The binder covers a surface of the DUF551 domain-containing protein from Ligilactobacillus equi that has two parts: a set of strands where hydrophobic and acidic side chains lie close together, and a C-terminal loop rich in proline and other nonpolar residues.

Target sequence: MQWIKVEAQPKEQVSSHNTVFDYLSEMPEDDQEILMSDGHEIWIECYSFYDDETSFDDYLSEGKKIWWMPLPELPIKWV

The binder is a nanobody of 118 residues, with this starting sequence: QVQLVESGGGLVQAGGSLRLSCVVSGSSGLVLAYGWYRQAPGKQRELVAAIRPSGRTEYVDSVKGRFTISKDNAKKTVYLQMNSLKPEDTADYFCNLLFLKGEMEGVWGQGTQVTVSS

In silico complex, binder last:
């Protein structure tokens, strides 16, 4: 399994109530179901991207370090 | 210590319906997927249907429109509704759970036989 560390920086023109980010790392596709981690826990969520906002924005605004990876593909055939 | 128990298999005439159940017991950690697989004599076990924690589903082309996978999180049970059954659906049907508990693991049930007569 290879985790992708989310790398980002705030956009130059951010509102005082909501920070939007420029992401520098590989990112999921909109509506992609992914594994998430903060280094302590692992959970599943669907990634969203709409109108320059992402479902990662809130994590980063709270100062969290996060990683993601795609859900593993299911085998079509076994043994 | 995760266990899967399938039920609901049997003999049915072509065009009939069956509903398979798979009850999950034990502690699985983070569930990544539930799957129904089938294996006919002399063939490899193949995916029939899968459901993700989000409720998203996948089906092999040969069963699309006829089979429906669903889950009941409260009962820790996964279902396969099989309609418009054909003789080529005859197989042993296995439930599979893919989960993360320290590492990624998979577990199988014992299987339930489905026989479709013409």
């Amino acid at each position: 399994m290879q985790w992708i560390k989310v790398e980002a920086q705030p956009k130059e023109q951010v509102s005082s109530h909501n920070t939007v980010f420029d992401y520098l790392s590989e990112m999921p596709e909109d509506d992609q179901e992914i594994l998430m981690s903060d280094g302590h826990e692992i959970w599943i969520e669907c990634y969203s991207f709409y109108d320059d906002e992402t479902s990662f924005d809130d994590y980063l605004s709270e100062g969290k370090k996060i990683w993601w990876m795609p859900l593993p593909e299911l085998p079509i055939k076994w043994v | 210590q995760v266990q899967l128990v399938e039920s609901g298999g049997g003999l049915v005439q072509a065009g009939g319906s069956l509903r398979l159940s798979c009850v999950v017991s034990g502690s699985s950690g983070l569930v990544l997927a539930y799957g129904w697989y089938r294996q006919a004599p002399g063939k490899q076990r193949e995916l029939v249907a899968a459901i993700r924690p989000s409720g998203r589903t996948e089906y092999v082309d040969s069963v699309k429109g006829r089979f429906t996978i669903s889950k009941d999180n409260a009962k820790k049970t996964v279902y396969l509704q099989m309609n418009s059954l054909k003789p080529e659906d005859t197989a042993d049907y296995f439930c599979n759970l893919l989960f993360l508990k320290g590492e990624m693991e998979g577990v199988w049930g014992q299987g339930t036989q489905v026989t479709v007569s013409s």

Residues are numbered sequentially along each chain, not by an antibody scheme. At the start, binder L30 in CDR1 rests on target I42, W43 and I44, while CDR2 makes polar contacts with target D31, E33 and P72. Framework residues Y37, R45, L47 and W108 meet the target's tail from P75 to W78.

All structures and binding changes described here are computed, and none has been checked by measurement. Each trial edits the best design so far, called the parent, and is compared with it.

## Trial 1: R52Y

The edit under evaluation is R52Y, and the result is predicted to be a looser binder than the parent. In CDR2, R52 lies against target L71 and L74 and hydrogen-bonds to the backbone of target P72. The variant cannot be placed reliably, but a rigid tyrosine ring plausibly fails to reproduce that combination.

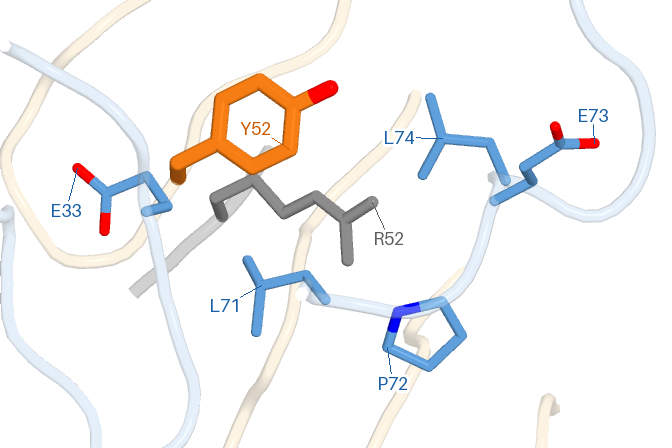
R52Y near target L71, P72 and L74, with the old side chain in gray, the new one in orange and target residues in blue. These views use one predicted model apiece and draw its polar contacts as dashes; the discussion ignores those that don't recur across predictions.

## Trial 2: L30F

Variant L30F behaves in the model as a compromised binder. The CDR1 leucine sits on the strand formed by target I42, W43 and I44, and no trustworthy pose emerges with phenylalanine. Both side chains are nonpolar, which suggests that size or shape matters at this patch.

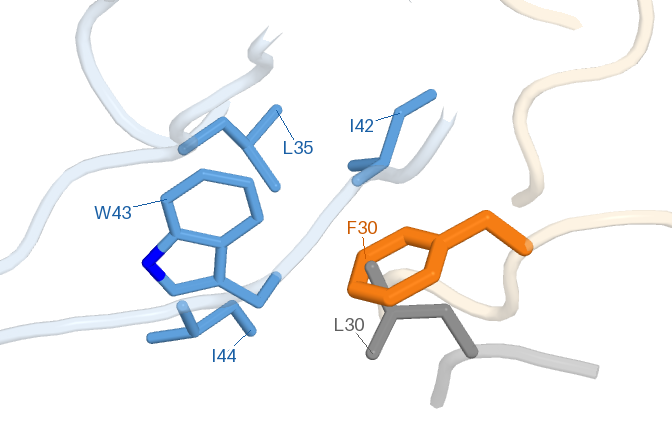
L30F beside target L35, I42, W43 and I44.

## Trial 3: R52M

The R52M variant shows reduced predicted binding. Methionine is flexible and could in principle lie along target L71 and L74, but its side chain cannot donate arginine's hydrogen bond to target P72. That explanation is an inference, since the variant's placement is uncertain.

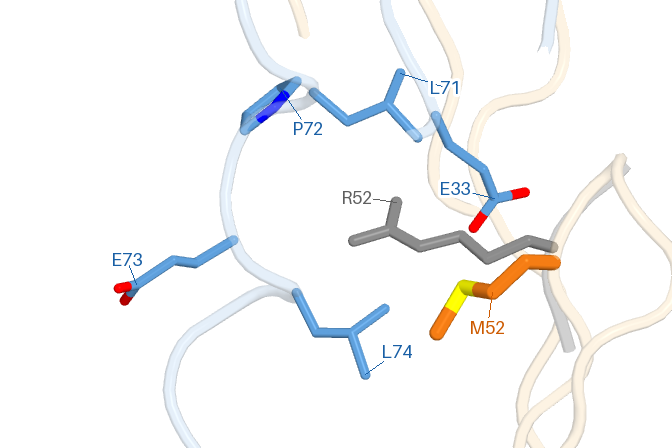
R52M with target E33 and the loop from L71 to L74.

## Trial 4: S54L

With S54L, the design is predicted to bind far more tightly than the parent. In CDR2, serine hydrogen-bonds to target E33 through both side chain and backbone. Leucine keeps the backbone bond and adds packing against target E33, I44, E45 and C46, so covering this strand surface probably outweighs the lost polar contact.

Elsewhere, binder Y37 leaves target P75 and W78 for I76, binder L47 reaches target L74, and binder R56 settles against target E33. S54L is carried forward.

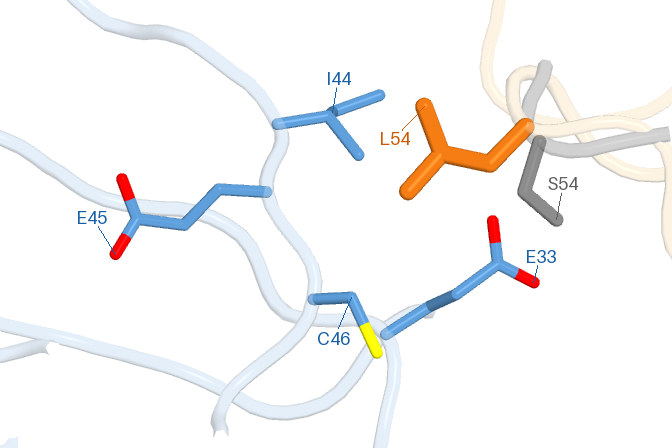
S54L facing target E33, I44, E45 and C46.

## Trial 5: R56T

Variant R56T is modelled as a binder equivalent to the parent. The CDR2 arginine's contacts with target D31, including a salt bridge, disappear. Threonine instead hydrogen-bonds to target E33 through its hydroxyl and backbone, and the backbone of binder G55 joins in. One polar arrangement appears to compensate for the other, and the parent stays as it is.

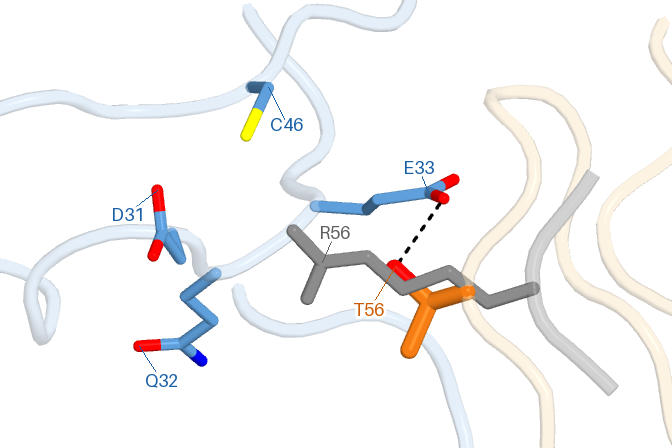
R56T beside target D31, Q32, E33 and C46.

## Trial 6: L30R

The L30R variant shows greatly reduced binding in the prediction. It has no dependable pose to compare with leucine's seat on target I42, W43 and I44. The likely difficulty is that a long, charged side chain must give up water to occupy a nonpolar patch.

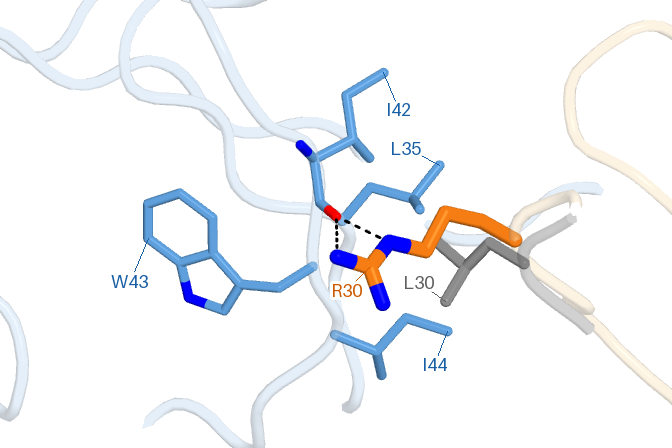
L30R with target L35, I42, W43 and I44.

## Trial 7: R52H

Here the edit is R52H, and the expected result is a far looser binder than the parent. Arginine's packing on target L71 and bond to target P72 give way to glancing contact with target E33 and L74. Nearby, binder L54 loses its backbone bond to target E33, and binder R56 loses its hydrogen bond and packing at target D31. Histidine seems too short to replace arginine, whose reach may also steady the rest of CDR2.

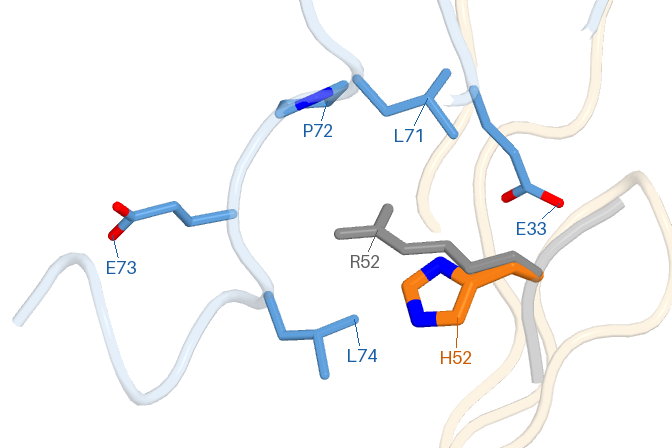
R52H near target E33, L71, P72 and L74.

## Trial 8: V31T

Variant V31T is predicted to be a severely compromised binder. V31, in CDR1, only grazes target I44, and the threonine variant cannot be positioned with confidence. The contacts do not explain so large an effect from exchanging a methyl group for a hydroxyl.

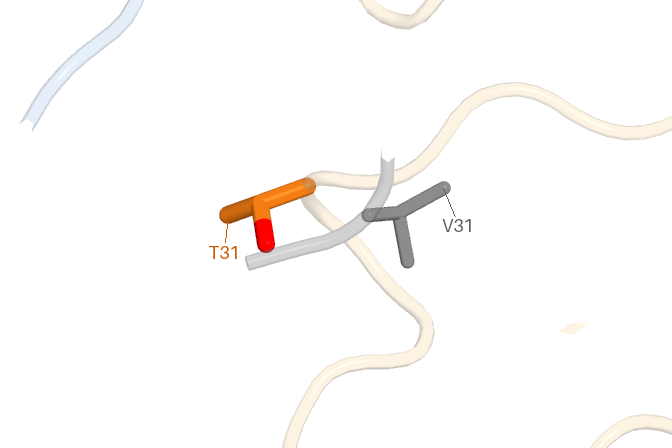
V31T laid onto the earlier design's pose, with no target residue close enough to be drawn.

## Trial 9: L54Y, R56T, L98F and E105Q

The variant combining L54Y, R56T, L98F and E105Q shows improved predicted binding. Y54 retains leucine's contacts and adds a hydrogen bond to the backbone of target I44. T56 again gives up target D31 and, with binder G55, bonds to target E33. In CDR3, L98 touches target P72, whereas F98 extends over P72, L74 and P75, a nonpolar stretch well suited to an aromatic ring. Binder position 105 makes no lasting contact before or after.

R56T alone was about neutral, and the other edits are not isolated, so none can take the credit. All four are carried forward.

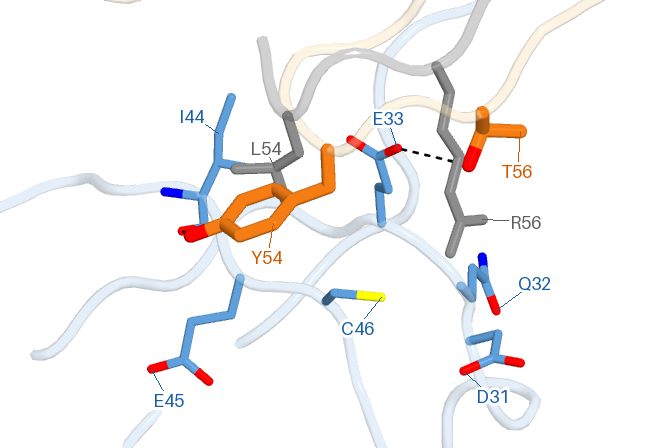
L54Y and R56T with target D31 to E33 and I44 to C46.

## Trial 10: P53L, T56E, N96Y and L100F

P53L, T56E, N96Y and L100F are evaluated together, and the computed result is a far looser binder. In the parent, binder P53 skims target E33, I44 and L71, and binder T56 bonds to target E33. In CDR3, N96 brushes target P75 and L100 rests on target I42. The variant has no reliable pose. Glutamate could repel target E33 and the larger side chains could crowd the interface, but these effects cannot be separated.

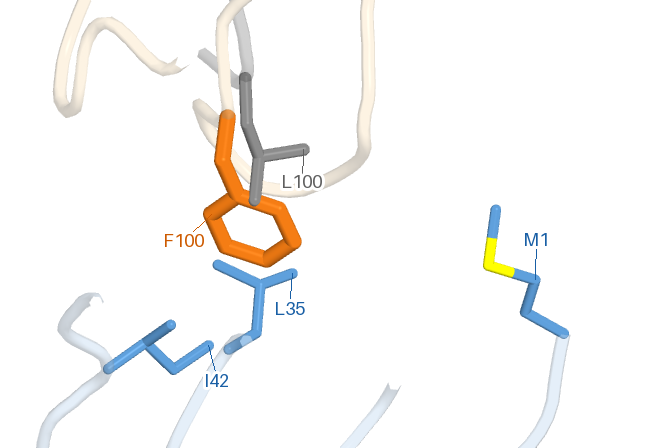
L100F near target M1, L35 and I42.

## Trial 11: Y54W

Variant Y54W behaves as a weaker binder in the model. Tryptophan keeps the hydrogen bonds to target E33 and I44 and still lies against target E33, E45 and C46, but it no longer packs against I44. The larger ring apparently fits this nonpolar part of the site less well.

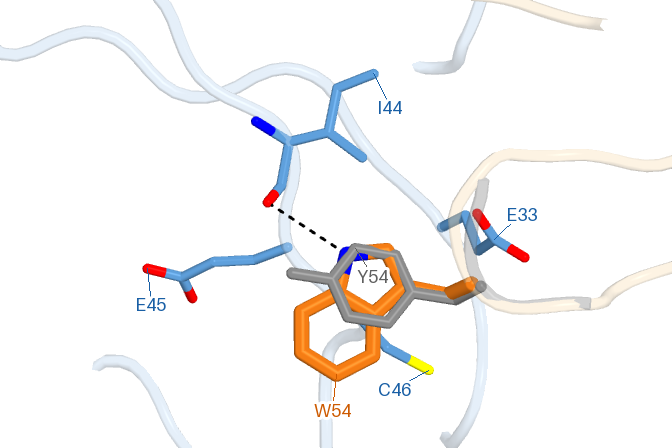
Y54W beside target E33, I44, E45 and C46.

## Trial 12: P53F

The P53F variant shows sharply reduced predicted binding. Proline makes only marginal contact with target E33, I44 and L71, and the variant's position is unresolved. Sitting between binder R52 and Y54, proline may hold the CDR2 turn in shape, or there may be no room for a large side chain.

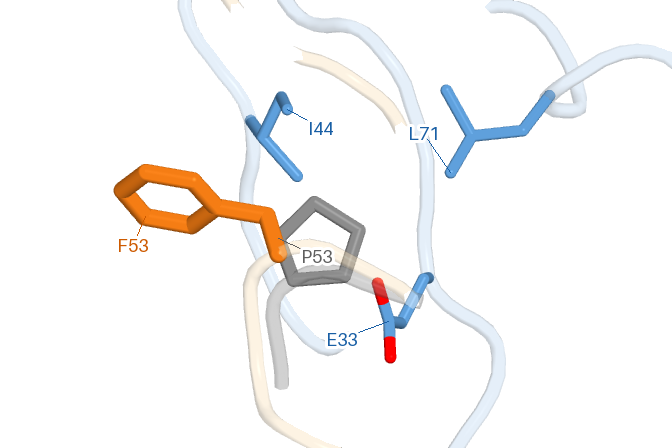
P53F with target E33, I44 and L71.

## Trial 13: V31P

The edit is V31P, and the design is predicted to bind far more loosely than the parent. Like valine, proline hardly meets target I44, but other contacts shift. Binder L30 loses target I42, and binder F98 and M104 lose target P72, while binder A33, L47 and L100 gain target L74, I76 and L35, respectively. Together with V31T, this suggests that valine helps to shape CDR1.

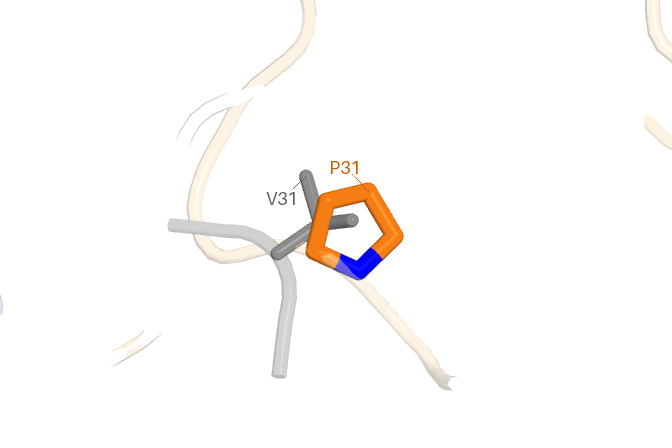
V31P, with no target residue near enough to be drawn.

## Trial 14: Y54T

Variant Y54T is modelled as a severely compromised binder. Tyrosine spans target E33, I44, E45 and C46, whereas the threonine variant yields no credible pose. Threonine, like the original serine, is probably too small to cover this surface, and its hydroxyl cannot reach as far as tyrosine's.

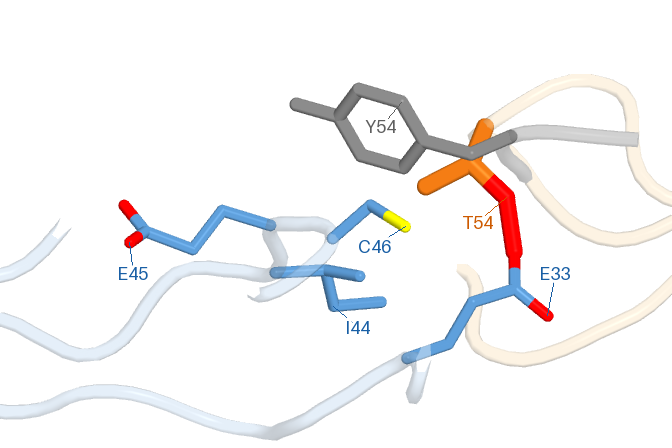
Y54T facing target E33, I44, E45 and C46.

## Trial 15: A50V, P53F, Y54F and T56H

The variant carrying A50V, P53F, Y54F and T56H shows greatly reduced computed binding. All four edits lie in CDR2, where the parent's A50 touches target L74, Y54 bonds to the backbone of target I44, and T56 bonds to target E33. The new contacts cannot be assigned. P53F was very damaging alone and could account for the result, so little can be inferred about the others.

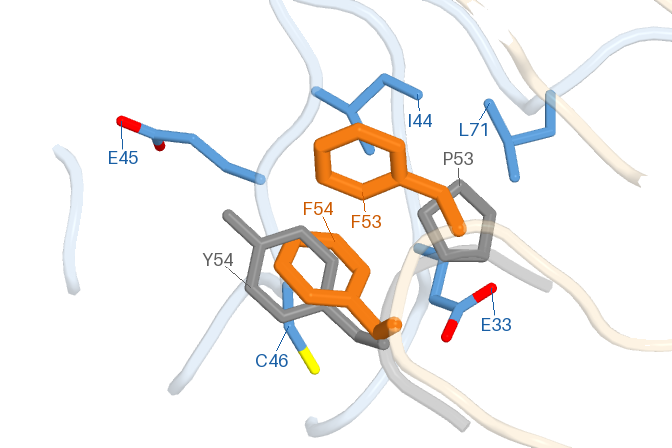
Y54F and P53F near target E33, I44, E45, C46 and L71.

## Trial 16: N96H

With N96H, the design is expected to bind about as tightly as the parent. At the base of CDR3, histidine turns asparagine's slight touch on target P75 into packing. A ring suits a proline surface, but the added contact brings no clear benefit, and the edit is not kept.

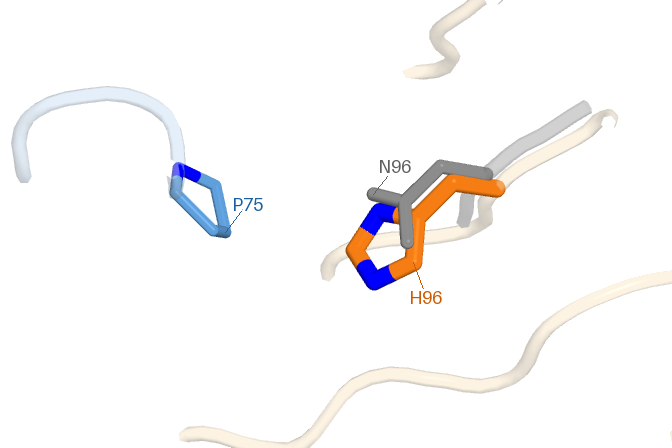
N96H beside target P75.

## Trial 17: L30M, V31D, R52P and L100F

The variant with L30M, V31D, R52P and L100F is predicted to be a much weaker binder. It cannot be placed reliably on the target. Proline cannot supply arginine's packing against target E33, L71 and L74 or its bond to target P72. Aspartate puts a charge at the sensitive binder position 31, and the other edits replace leucines that rest on target I42. Any of these could contribute.

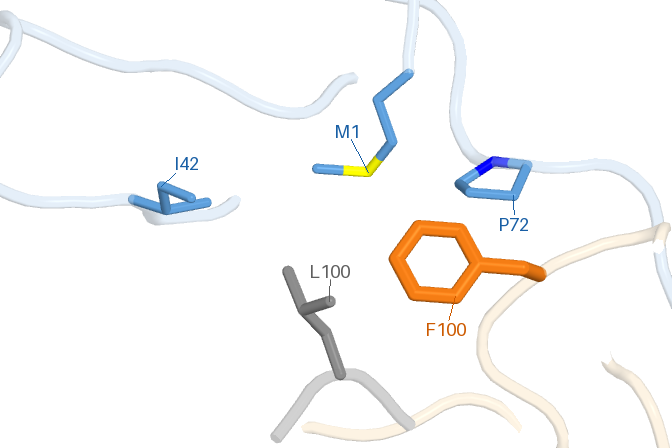
L100F laid onto the earlier design's pose, near target M1, I42 and P72.

## Trial 18: E58I

The E58I variant shows improved binding in the prediction. Both glutamate and isoleucine at this CDR2 position only brush target L74, so direct contact does not explain the gain. Elsewhere, binder R45 and L47 gain backbone-to-backbone hydrogen bonds with target W78 and I76, respectively, and binder A33 gains target L74, while binder F98 and M104 lose target P72. Removing a charge beside the nonpolar loop may let the target's tail settle against the framework. E58I is carried forward.

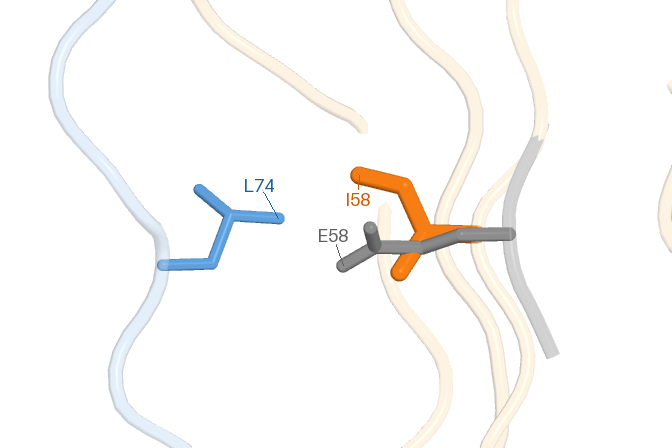
E58I near target L74.

## Trial 19: T56H

The edit under evaluation is T56H, and predicted binding is about as tight as the parent's. Histidine preserves threonine's side-chain and backbone bonds to target E33, adds hydrogen bonding to target D31, and packs against both. The extra contacts bring no clear advantage, perhaps because polar groups here interact almost as well with water. The parent keeps T56.

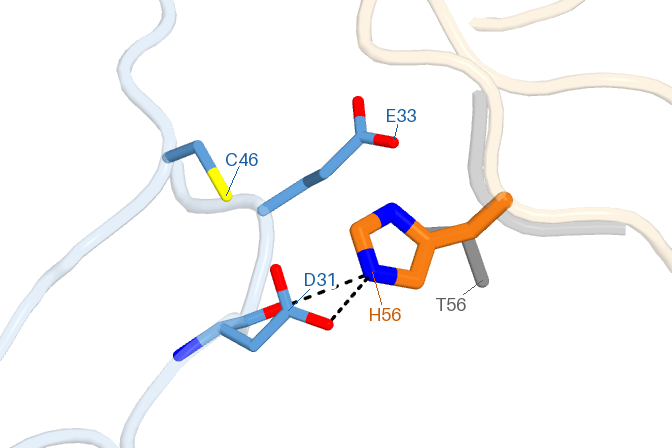
T56H with target D31, E33 and C46.

## What the target wants from a binder

The best design overall comes from trial 18 and differs from the start by S54Y, R56T, E58I, L98F and E105Q. It is predicted to bind far better than the starting nanobody, and its interface is modelled with confidence.

Final sequence: QVQLVESGGGLVQAGGSLRLSCVVSGSSGLVLAYGWYRQAPGKQRELVAAIRPYGTTIYVDSVKGRFTISKDNAKKTVYLQMNSLKPEDTADYFCNLFFLKGEMQGVWGQGTQVTVSS

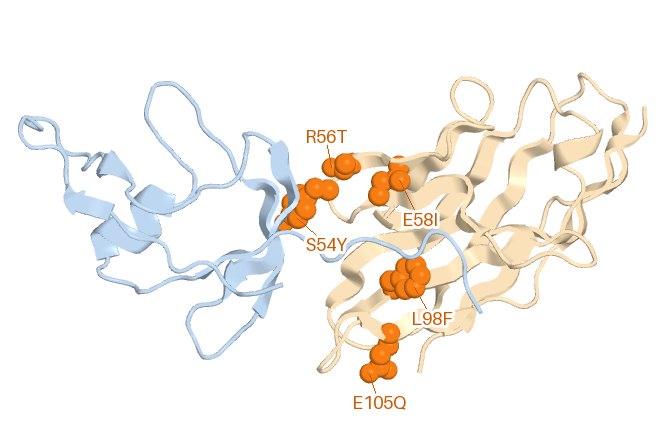
The whole final complex, with the target in pale blue, the binder in pale orange and the side chains that differ from the start as orange spheres.

On the target's strands, the predictions favor leucine at binder position 30, against target I42, W43 and I44, and a substantial side chain at binder position 54 that covers target E33, I44, E45 and C46. Leucine there gives the largest predicted gain from a single edit, and tyrosine adds a bond to the target backbone, while serine and threonine seem too small and tryptophan fits less well. The backbone of binder residues 54 to 56 bonds to target E33, and the hydrogen-bond donors arginine, threonine and histidine serve about equally at position 56.

Along the target's C-terminal loop, the predictions favor arginine at binder position 52, which combines reach with a bond to the backbone of target P72, and nonpolar isoleucine over glutamate at binder position 58. Binder F98 covers target L74, P75 and W78, though its separate contribution is untested, and framework residues Y37, R45, L47 and W108 hold the tail.

The predictions disfavor replacing binder R52, placing a ring or a positive charge at position 30, and adding bulk at position 53. They also favor keeping binder V31, which, like P53, scarcely touches the target but may support the neighbors that do.